Notebook: a minibinder against a HepT-like ribonuclease domain protein from Sphingomonas

The residue that sets the character of this site is an arginine, standing on a target helix with a second arginine and a glutamate close by in the sequence. The target is the HepT-like ribonuclease domain-containing protein from Sphingomonas, and the binder is a small protein of three helices.

Target sequence: MTPEQEVLEDLLLATRALIRSVVETQPLMGQPPSSKEAFEAMTSVQRVASTALLKEFEQLQGTLHSLFRAMLRMLGIRLKGLYPLDIGNHMVELGVIDEPERWVTIVKLRNELVHEYPLGSTERFERVVAALTSIPFLTDAAARAERVIADRHMLEPRS

Starting binder sequence: MPRKVSAKEKSEALDRYTDAFLADPNNDFQAPKVKKAKKDFLKVWADYVASQYGEGYAKLLRRLL

Backbone model:
Amino acid sequence: MTPEQEVLEDLLLATRALIRSVVETQPLMGQPPSSKEAFEAMTSVQRVASTALLKEFEQLQGTLHSLFRAMLRMLGIRLKGLYPLDIGNHMVELGVIDEPERWVTIVKLRNELVHEYPLGSTERFERVVAALTSIPFLTDAAARAERVIADRHMLEPRS
Amino acid sequence: MPRKVSAKEKSEALDRYTDAFLADPNNDFQAPKVKKAKKDFLKVWADYVASQYGEGYAKLLRRLL
């Protein structure tokens, strides 16, 4: 196995572990709140679960970003100068995602969650709901990426 | 007599739930096979918690069934 294949395999394992954490946590949250009132009325268990899911969203997006770059590197695509939309377009071409702009929106959302503290309750509600509703996009992308890696034999030894 | 559930049994139930979720074409938490795997996992999780800490601590998980 080459060093690039080892990185790709490690990122797949990390992605699966994060999805495992998501599916473990999701029942404690249930459906994302549909209104600011429902958000403010969340139980203590739901509030803890939402915090865990936000962290899992952050980690899953970051790990998928690395996985996508590792896939493109394996396919001979030059990574220098690629913006999130470029990566998204490549993932559409590979069949990993359907909506490259959705990927850009999620990257921006993750960056906002990592670097900014929401000052108002409306902003916090909107960011929390946006992150929670983006998790299915990320988990679907992860599952599809694993299938593409297998179908293209990207982890098989070269002869 | 309460059923003793190991950490391994809980982990294996979570693995089956994760597998069902990933196998669903839409990764839909509401898909029938995913919902079944979720319920099976929550049951095993509740039994594990009950065996480790007592039935009172399992009440939240049983309510999610």
């Amino acid at each position: 196995m080459t060093p690039e294949q080892e990185v790709l395999e490690d990122l797949l394992l990390a992605t699966r572990a994060l999805i495992r954490s998501v599916v473990e946590t999701q029942p404690l949250m249930g459906q994302p709140p549909s209104s600011k009132e429902a958000f403010e009325a969340m139980t203590s268990v739901q509030r803890v679960a939402s915090t865990a899911l936000l962290k899992e969203f952050e980690q899953l997006q970051g790990t998928l970003h690395s996985l996508f770059r590792a896939m493109l590197r394996m396919l001979g695509i030059r990574l220098k100068g690629l913006y999130p939309l470029d990566i998204g377009n490549h993932m559409v071409e590979l069949g990993v995602i359907d909506e490259p702009e959705r990927w850009v929106t999620i990257v921006k959302l993750r960056n906002e969650l990592v670097h900014e503290y929401p000052l108002g309750s409306t902003e916090r509600f909107e960011r929390v709901v946006a992150a929670l509703t983006s998790i299915p996009f990320l988990t679907d992308a992860a599952a599809r990426a694993e299938r593409v890696i297998a179908d293209r034999h990207m982890l098989e030894p070269r002869s | 007599m309460p059923r003793k559930v190991s950490a391994k049994e809980k982990s294996e139930a979570l693995d089956r739930y994760t597998d069902a979720f990933l196998a669903d074409p839409n990764n839909d938490f509401q898909a029938p096979k995913v919902k079944k795997a979720k319920k099976d996992f929550l049951k095993v999780w509740a039994d594990y918690v009950a065996s480790q800490y007592g039935e009172g601590y399992a009440k939240l998980l049983r309510r999610l069934l």

The arginine is the target's R20. Its neighbors in the site include R16 and E24, which are charged, and I19, V23, P27 and L28, which are mostly greasy. A second patch holds P136, T139 and D140, and V45 lies at another edge. In the starting design, helix 1 of the binder does most of the work: D15 forms a salt bridge with R20, D19 with R16, and K10 with E24, while Y17, F21 and L22 cover the nonpolar surface. The loop after helix 1 brings N27 to D140 and F29 to V23 and Q26. Helix 2 rests on E24, P27 and L28, and helix 3 reaches V45 through L60.

Every structure and every outcome below is a computer prediction, read from a model's own judgment of the interface; nothing has been measured. Each design is compared with the incumbent, the best design so far, which at first is the starting design.

Design 1 makes the substitution L64→F, near the end of helix 3. In the incumbent, L64 has only marginal contact with the target's P27 and L28. What is modeled in this case is a larger, aromatic side chain at the edge of the interface, and it appears to impair binding to the target. The incumbent stays. F64 does settle against L28, and N27 gains a hydrogen bond to T139, but L60 loses its contact with V45. The bulkier ring may disturb how helix 3 sits, though the contacts alone don't settle it.

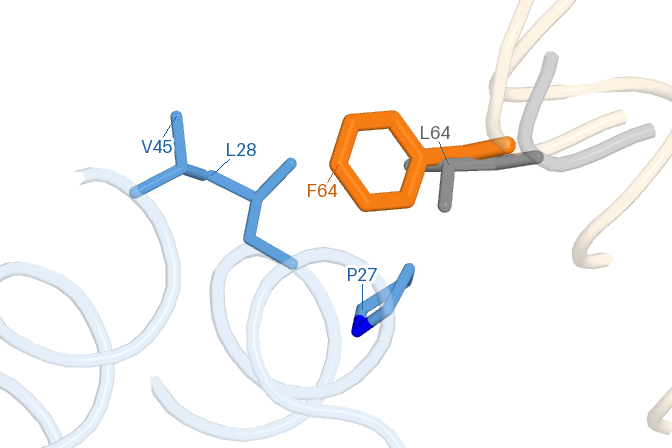
Close-up of L64→F with the target's P27, L28 and V45; the old side chain is gray, the new one orange and the target's residues blue. The close-ups each come from a single predicted structure, whose polar contacts are dashed; the text counts only contacts that most of the models share.

Design 2 makes the substitution F21→N, in helix 1. F21 lies against the target's I19, V23 and T139, a mostly nonpolar surface. Summary for F21→N: a large predicted setback. The incumbent stays. The model no longer places the binder with any confidence, so there are no new contacts to read. A likely reason is that a small polar amide cannot replace the nonpolar cover of the ring.

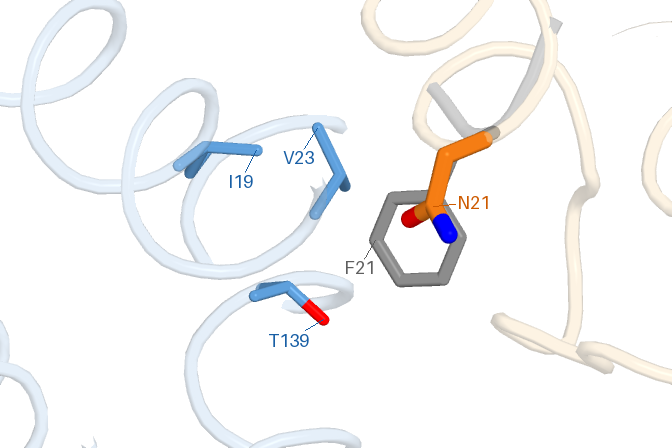
Close-up of F21→N, with the variant laid onto the earlier design's pose, beside the target's I19, V23 and T139.

Design 3 makes the substitution L61→I, in helix 3. L61 only grazes the target's L28. Think of L61→I as a predicted downgrade to binding. The incumbent stays. I61 holds no steady contact with the target; L60 also loses V45, while N27 gains a hydrogen bond to T139. Since L61 touched so little to begin with, its value may lie in how the binder packs against itself, where the shape of a leucine could matter.

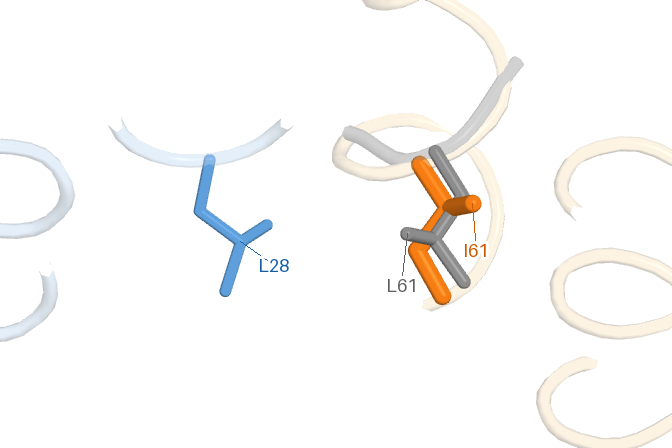
Close-up of L61→I with the target's L28.

Design 4 makes the substitution K38→R, in helix 2. K38 lies against the target's P27. Should the binder carry K38→R, its affinity for the target is predicted to rise. This design becomes the incumbent. R38 keeps the same contact with P27, and the visible gains are elsewhere: N27 now forms a hydrogen bond to T139 and lies against it. Nothing in R38's own contacts accounts for the improvement. The same N27 hydrogen bond also appeared in two designs that ranked worse, so it is not a sufficient explanation.

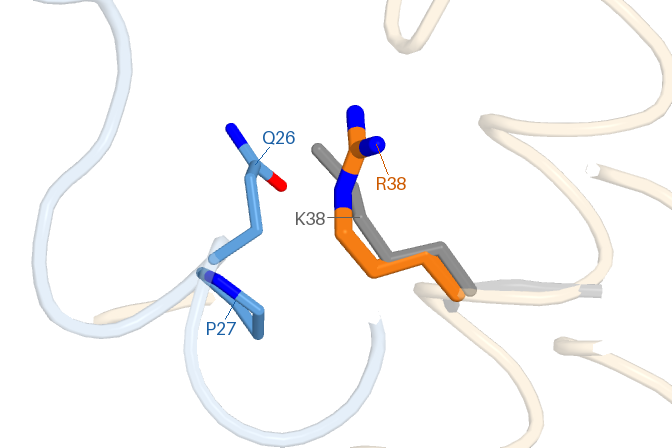
Close-up of K38→R with the target's Q26 and P27.

Design 5 makes the substitution S11→G, early in helix 1. S11 meets the target's R20 twice, with a hydrogen bond from its backbone and another from its side chain. What is modeled in this case is the removal of that side chain, and it appears to leave binding to the target about the same. The incumbent stays. G11 keeps the backbone hydrogen bond to R20. The side chain's bond therefore seems to add little, perhaps because D15 already engages the same arginine with a full charge.

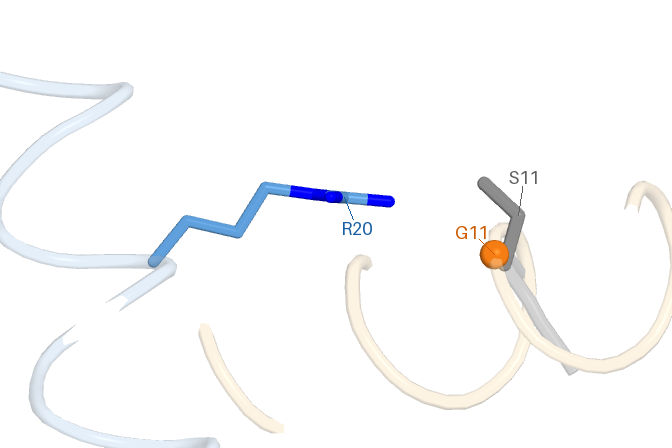
Close-up of S11→G with the target's R20.

Design 6 returns to L61→I, now on the incumbent that carries R38. L61 still only grazes the target's L28. Summary for L61→I on this background: a predicted setback. The incumbent stays. I61 again has no steady contact with the target, and L60 again loses V45, although L64 now rests on P27. The repeat supports the earlier reading that leucine suits this position for reasons the target contacts don't show.

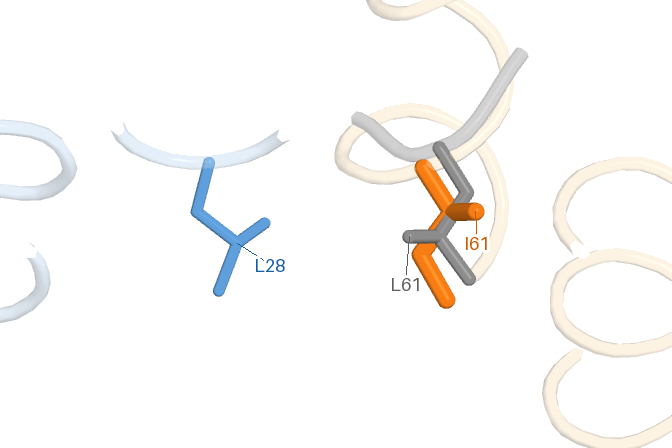
Close-up of L61→I, on the later background, with the target's L28.

Design 7 makes the substitution N27→R, in the loop between helices 1 and 2. N27 lies against the target's T139 and D140, with hydrogen bonds to T139 and to the backbone of D140. Think of N27→R as a predicted upgrade to binding. This design becomes the incumbent. R27 still lies against T139 and D140, but both hydrogen bonds give way to a salt bridge with D140. T18 loses its contact with V23. The likely gain is charge: a positive side chain now faces a negative one.

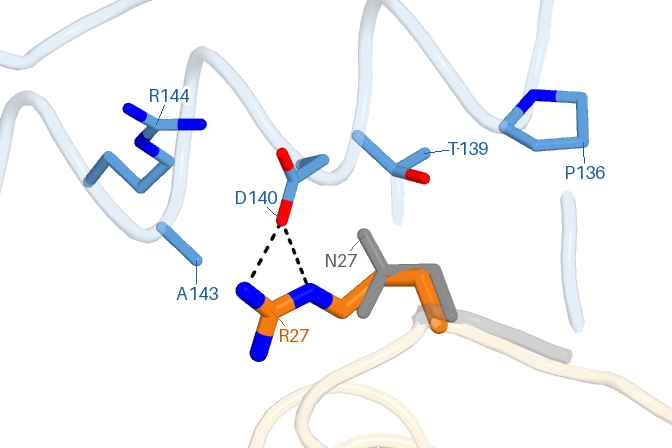
Close-up of N27→R with the target's P136, T139, D140, A143 and R144.

Design 8 makes the substitution R27→K, at the same loop position. R27 pairs with the target's D140 and also touches T139. Should the binder carry R27→K, its affinity for the target is predicted to hold about steady. The incumbent stays, with R27. K27 keeps the salt bridge with D140 and the contact with T139, and adds P136. Elsewhere T18 regains V23, while W45 loses L28. Either positive side chain appears to serve here, which fits the idea that charge is what counts.

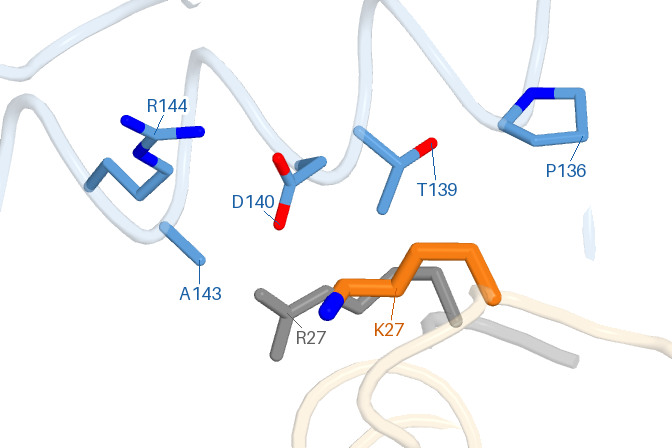
Close-up of R27→K with the target's P136, T139, D140, A143 and R144.

Design 9 makes the substitution F21→Y, back in helix 1. F21 covers the target's I19, V23 and T139. What is modeled in this case is the same ring with a hydroxyl added, and it appears to enhance binding to the target. This design becomes the incumbent. Y21 stays against V23 and T139 and forms a hydrogen bond to T139, though it gives up I19. Nearby, R27 trades its contact with T139 for one with P136. The ring probably preserves the nonpolar cover while the hydroxyl satisfies a polar neighbor.

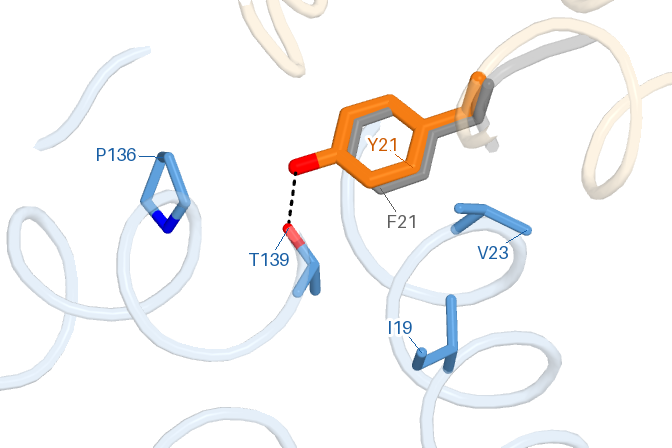
Close-up of F21→Y with the target's I19, V23, P136 and T139.

Design 10 makes the substitution L60→V, in helix 3. L60 lies against the target's V45. Summary for L60→V: a neutral change, as predicted. The incumbent stays. V60 is shorter and has no steady contact with the target, yet the outcome hardly moves. The contact with V45 therefore seems to carry little weight, and its loss alone is a poor explanation for the weaker L61→I designs.

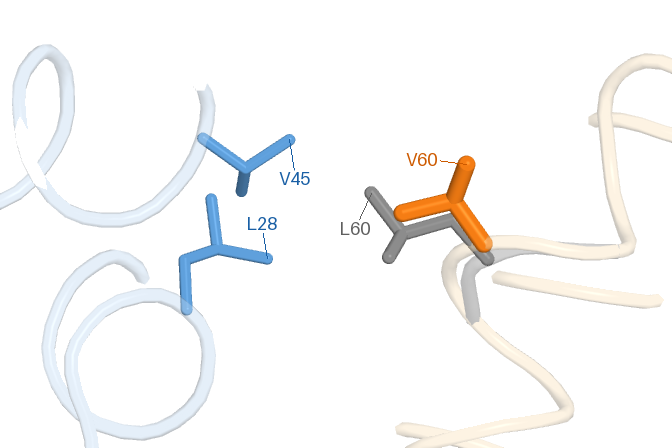
Close-up of L60→V with the target's L28 and V45.

Design 11 makes the substitution Y21→Q, in helix 1. Y21 touches the target's V23 and T139 and has a hydrogen bond to T139. Think of Y21→Q as a large predicted downgrade to binding. The incumbent stays. Q21 still touches V23 but loses T139, and the whole pose shifts. Y17 loses its hydrogen bond to the backbone of V23, R27 loses P136, and F29 loses V23. Glutamine is polar and has no ring, so it probably covers this surface poorly.

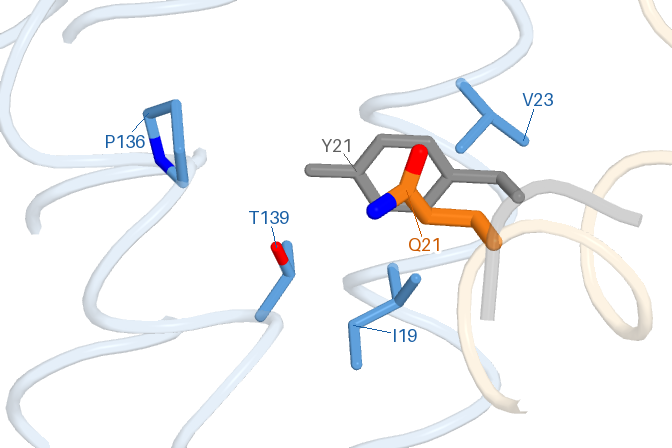
Close-up of Y21→Q with the target's I19, V23, P136 and T139.

Design 12 makes the substitution T18→D, in helix 1. In the incumbent, T18 lies against the target's R16 and R20. Should the binder carry T18→D, its affinity for the target is predicted to fall sharply. The incumbent stays. The model finds no placement it trusts, so no new contacts can be described. An acid beside two arginines looks sensible on paper, but D15 and D19 already pair with them, and a third negative charge may be one too many.

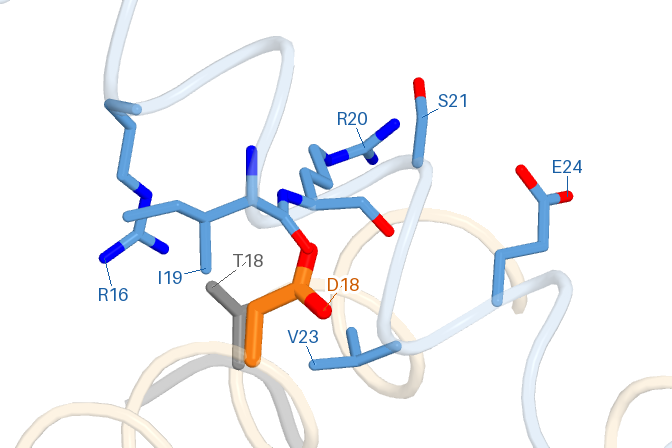
Close-up of T18→D, with the variant laid onto the earlier design's pose, beside the target's R16, I19, R20, S21, V23 and E24.

Design 13 makes the substitution F29→M, in the loop. F29 lies against the target's V23 and Q26. What is modeled in this case is a flexible nonpolar chain in place of a ring, and it appears to leave binding to the target about the same. The incumbent stays. M29 touches the same two residues, and R27 moves its contact from P136 to T139. Nonpolar bulk seems to be enough at this position, with no special need for an aromatic ring.

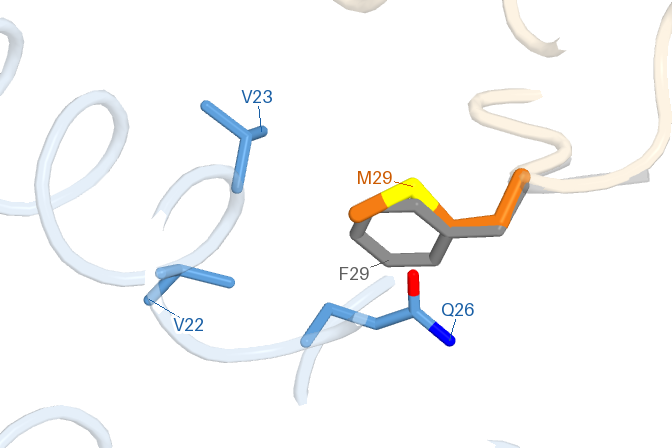
Close-up of F29→M with the target's V22, V23 and Q26.

Design 14 makes the substitution L61→N, in helix 3. L61 has only slight contact with the target's L28. Summary for L61→N: a large predicted setback. The incumbent stays. N61 has no steady contact with the target, and two others disappear: the salt bridge between K10 and E24, and the contact between L60 and V45. A polar side chain probably fits even less well than isoleucine at a position that seems to support the binder's own packing.

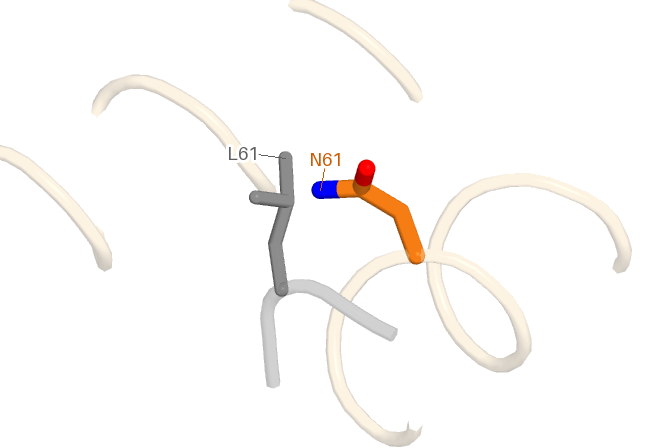
Close-up of L61→N, with the old binder laid onto the new pose and no target residue close enough to be drawn.

Design 15 makes the substitution F29→P, in the loop. F29 rests on the target's V23 and Q26. Think of F29→P as a predicted downgrade to binding. The incumbent stays. P29 has no steady contact with the target, although R27 picks up T139. Proline is smaller than either phenylalanine or methionine, and the loss of reach is the likely cost.

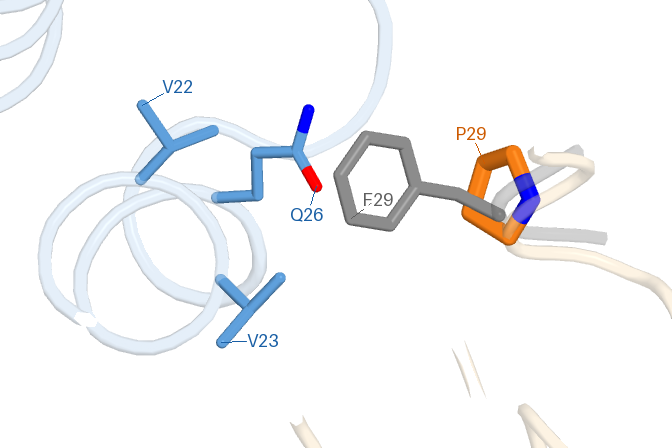
Close-up of F29→P with the target's V22, V23 and Q26.

Design 16 makes the substitution Y21→K, in helix 1. Y21 touches the target's V23 and T139, with its hydrogen bond to T139. Should the binder carry Y21→K, its affinity for the target is predicted to fall sharply. The incumbent stays. The model again cannot place the binder with confidence. Lysine has length but no ring, and its charge probably sits badly against a largely nonpolar surface.

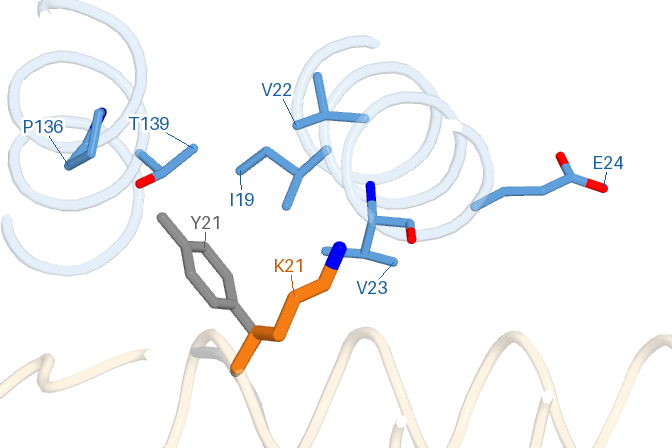
Close-up of Y21→K, with the variant laid onto the earlier design's pose, beside the target's I19, V22, V23, E24, P136 and T139.

Design 17 makes the substitution T18→E, in helix 1. T18 lies against the target's R16 and R20. What is modeled in this case is a longer acid than aspartate, and it appears to impair binding to the target. The incumbent stays. E18 does form a salt bridge with R20, but it loses R16. An added salt bridge is evidently no guarantee of a better prediction, and crowding with D15 and D19 remains a plausible reason.

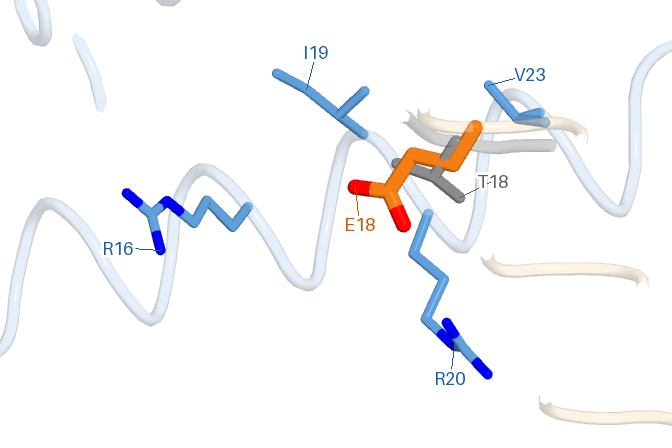
Close-up of T18→E with the target's R16, I19, R20 and V23.

Design 18 makes the substitution L60→S, in helix 3. L60 touches the target's V45. Summary for L60→S: another neutral change, as predicted. The incumbent stays. S60 has no steady contact with the target, just as V60 had none. Since even a small polar residue is tolerated, this edge of the interface seems to contribute little.

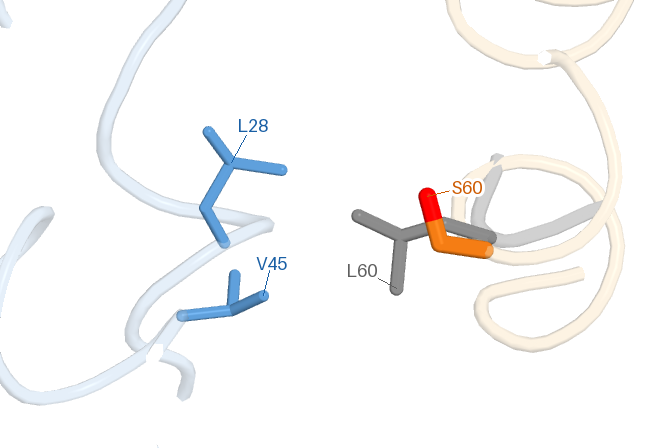
Close-up of L60→S with the target's L28 and V45.

Design 19 makes the substitution L14→S, in helix 1. L14 lies against the target's R20 and E24. Think of L14→S as a neutral edit for binding, by prediction. The incumbent stays. S14 forms a hydrogen bond to E24, while the K10 salt bridge with E24 and the S11 backbone hydrogen bond to R20 are lost. The new polar contact may offset some of those losses.

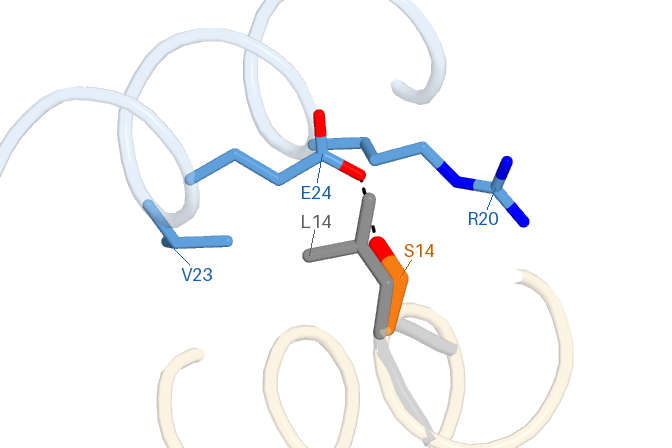
Close-up of L14→S with the target's R20, V23 and E24.

The best design is therefore the incumbent from design 9, which carries K38→R, N27→R and F21→Y. It is predicted to be far better than the starting design, and the model is confident of its interface.

Final binder sequence: MPRKVSAKEKSEALDRYTDAYLADPNRDFQAPKVKKARKDFLKVWADYVASQYGEGYAKLLRRLL

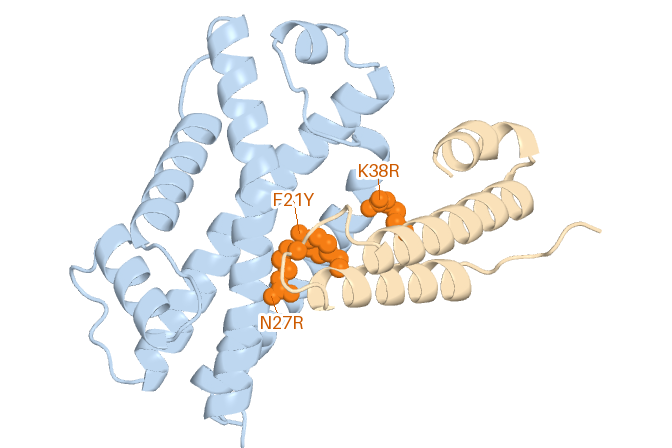
The whole final complex, with the target pale blue, the binder pale orange and the side chains that differ from the start shown as orange spheres.

What this target wants, as far as the predictions go, is a first helix that presents an aromatic ring to V23 and T139. Position 21 is the most demanding one tested: tyrosine is favored over phenylalanine, while asparagine, glutamine and lysine all fare far worse. At position 27 the predictions favor a positive charge facing D140, and arginine and lysine appear interchangeable. Position 29 needs nonpolar reach toward V23 and Q26, which phenylalanine and methionine supply and proline does not.

The target's R16 and R20 call for acids, and D15 and D19 supply them in the model, though neither was varied. Position 18, between them, is better left as threonine than given another acid. Position 38 favors arginine over lysine, for reasons the contacts leave open. Position 61 favors leucine despite its scant contact with the target, and phenylalanine at 64 is best avoided. Positions 11, 14 and 60 tolerate the changes tried, so they offer room for other needs. The broader lesson is that counting contacts can mislead: some could be lost at no predicted cost, while a residue that hardly met the target proved hard to replace.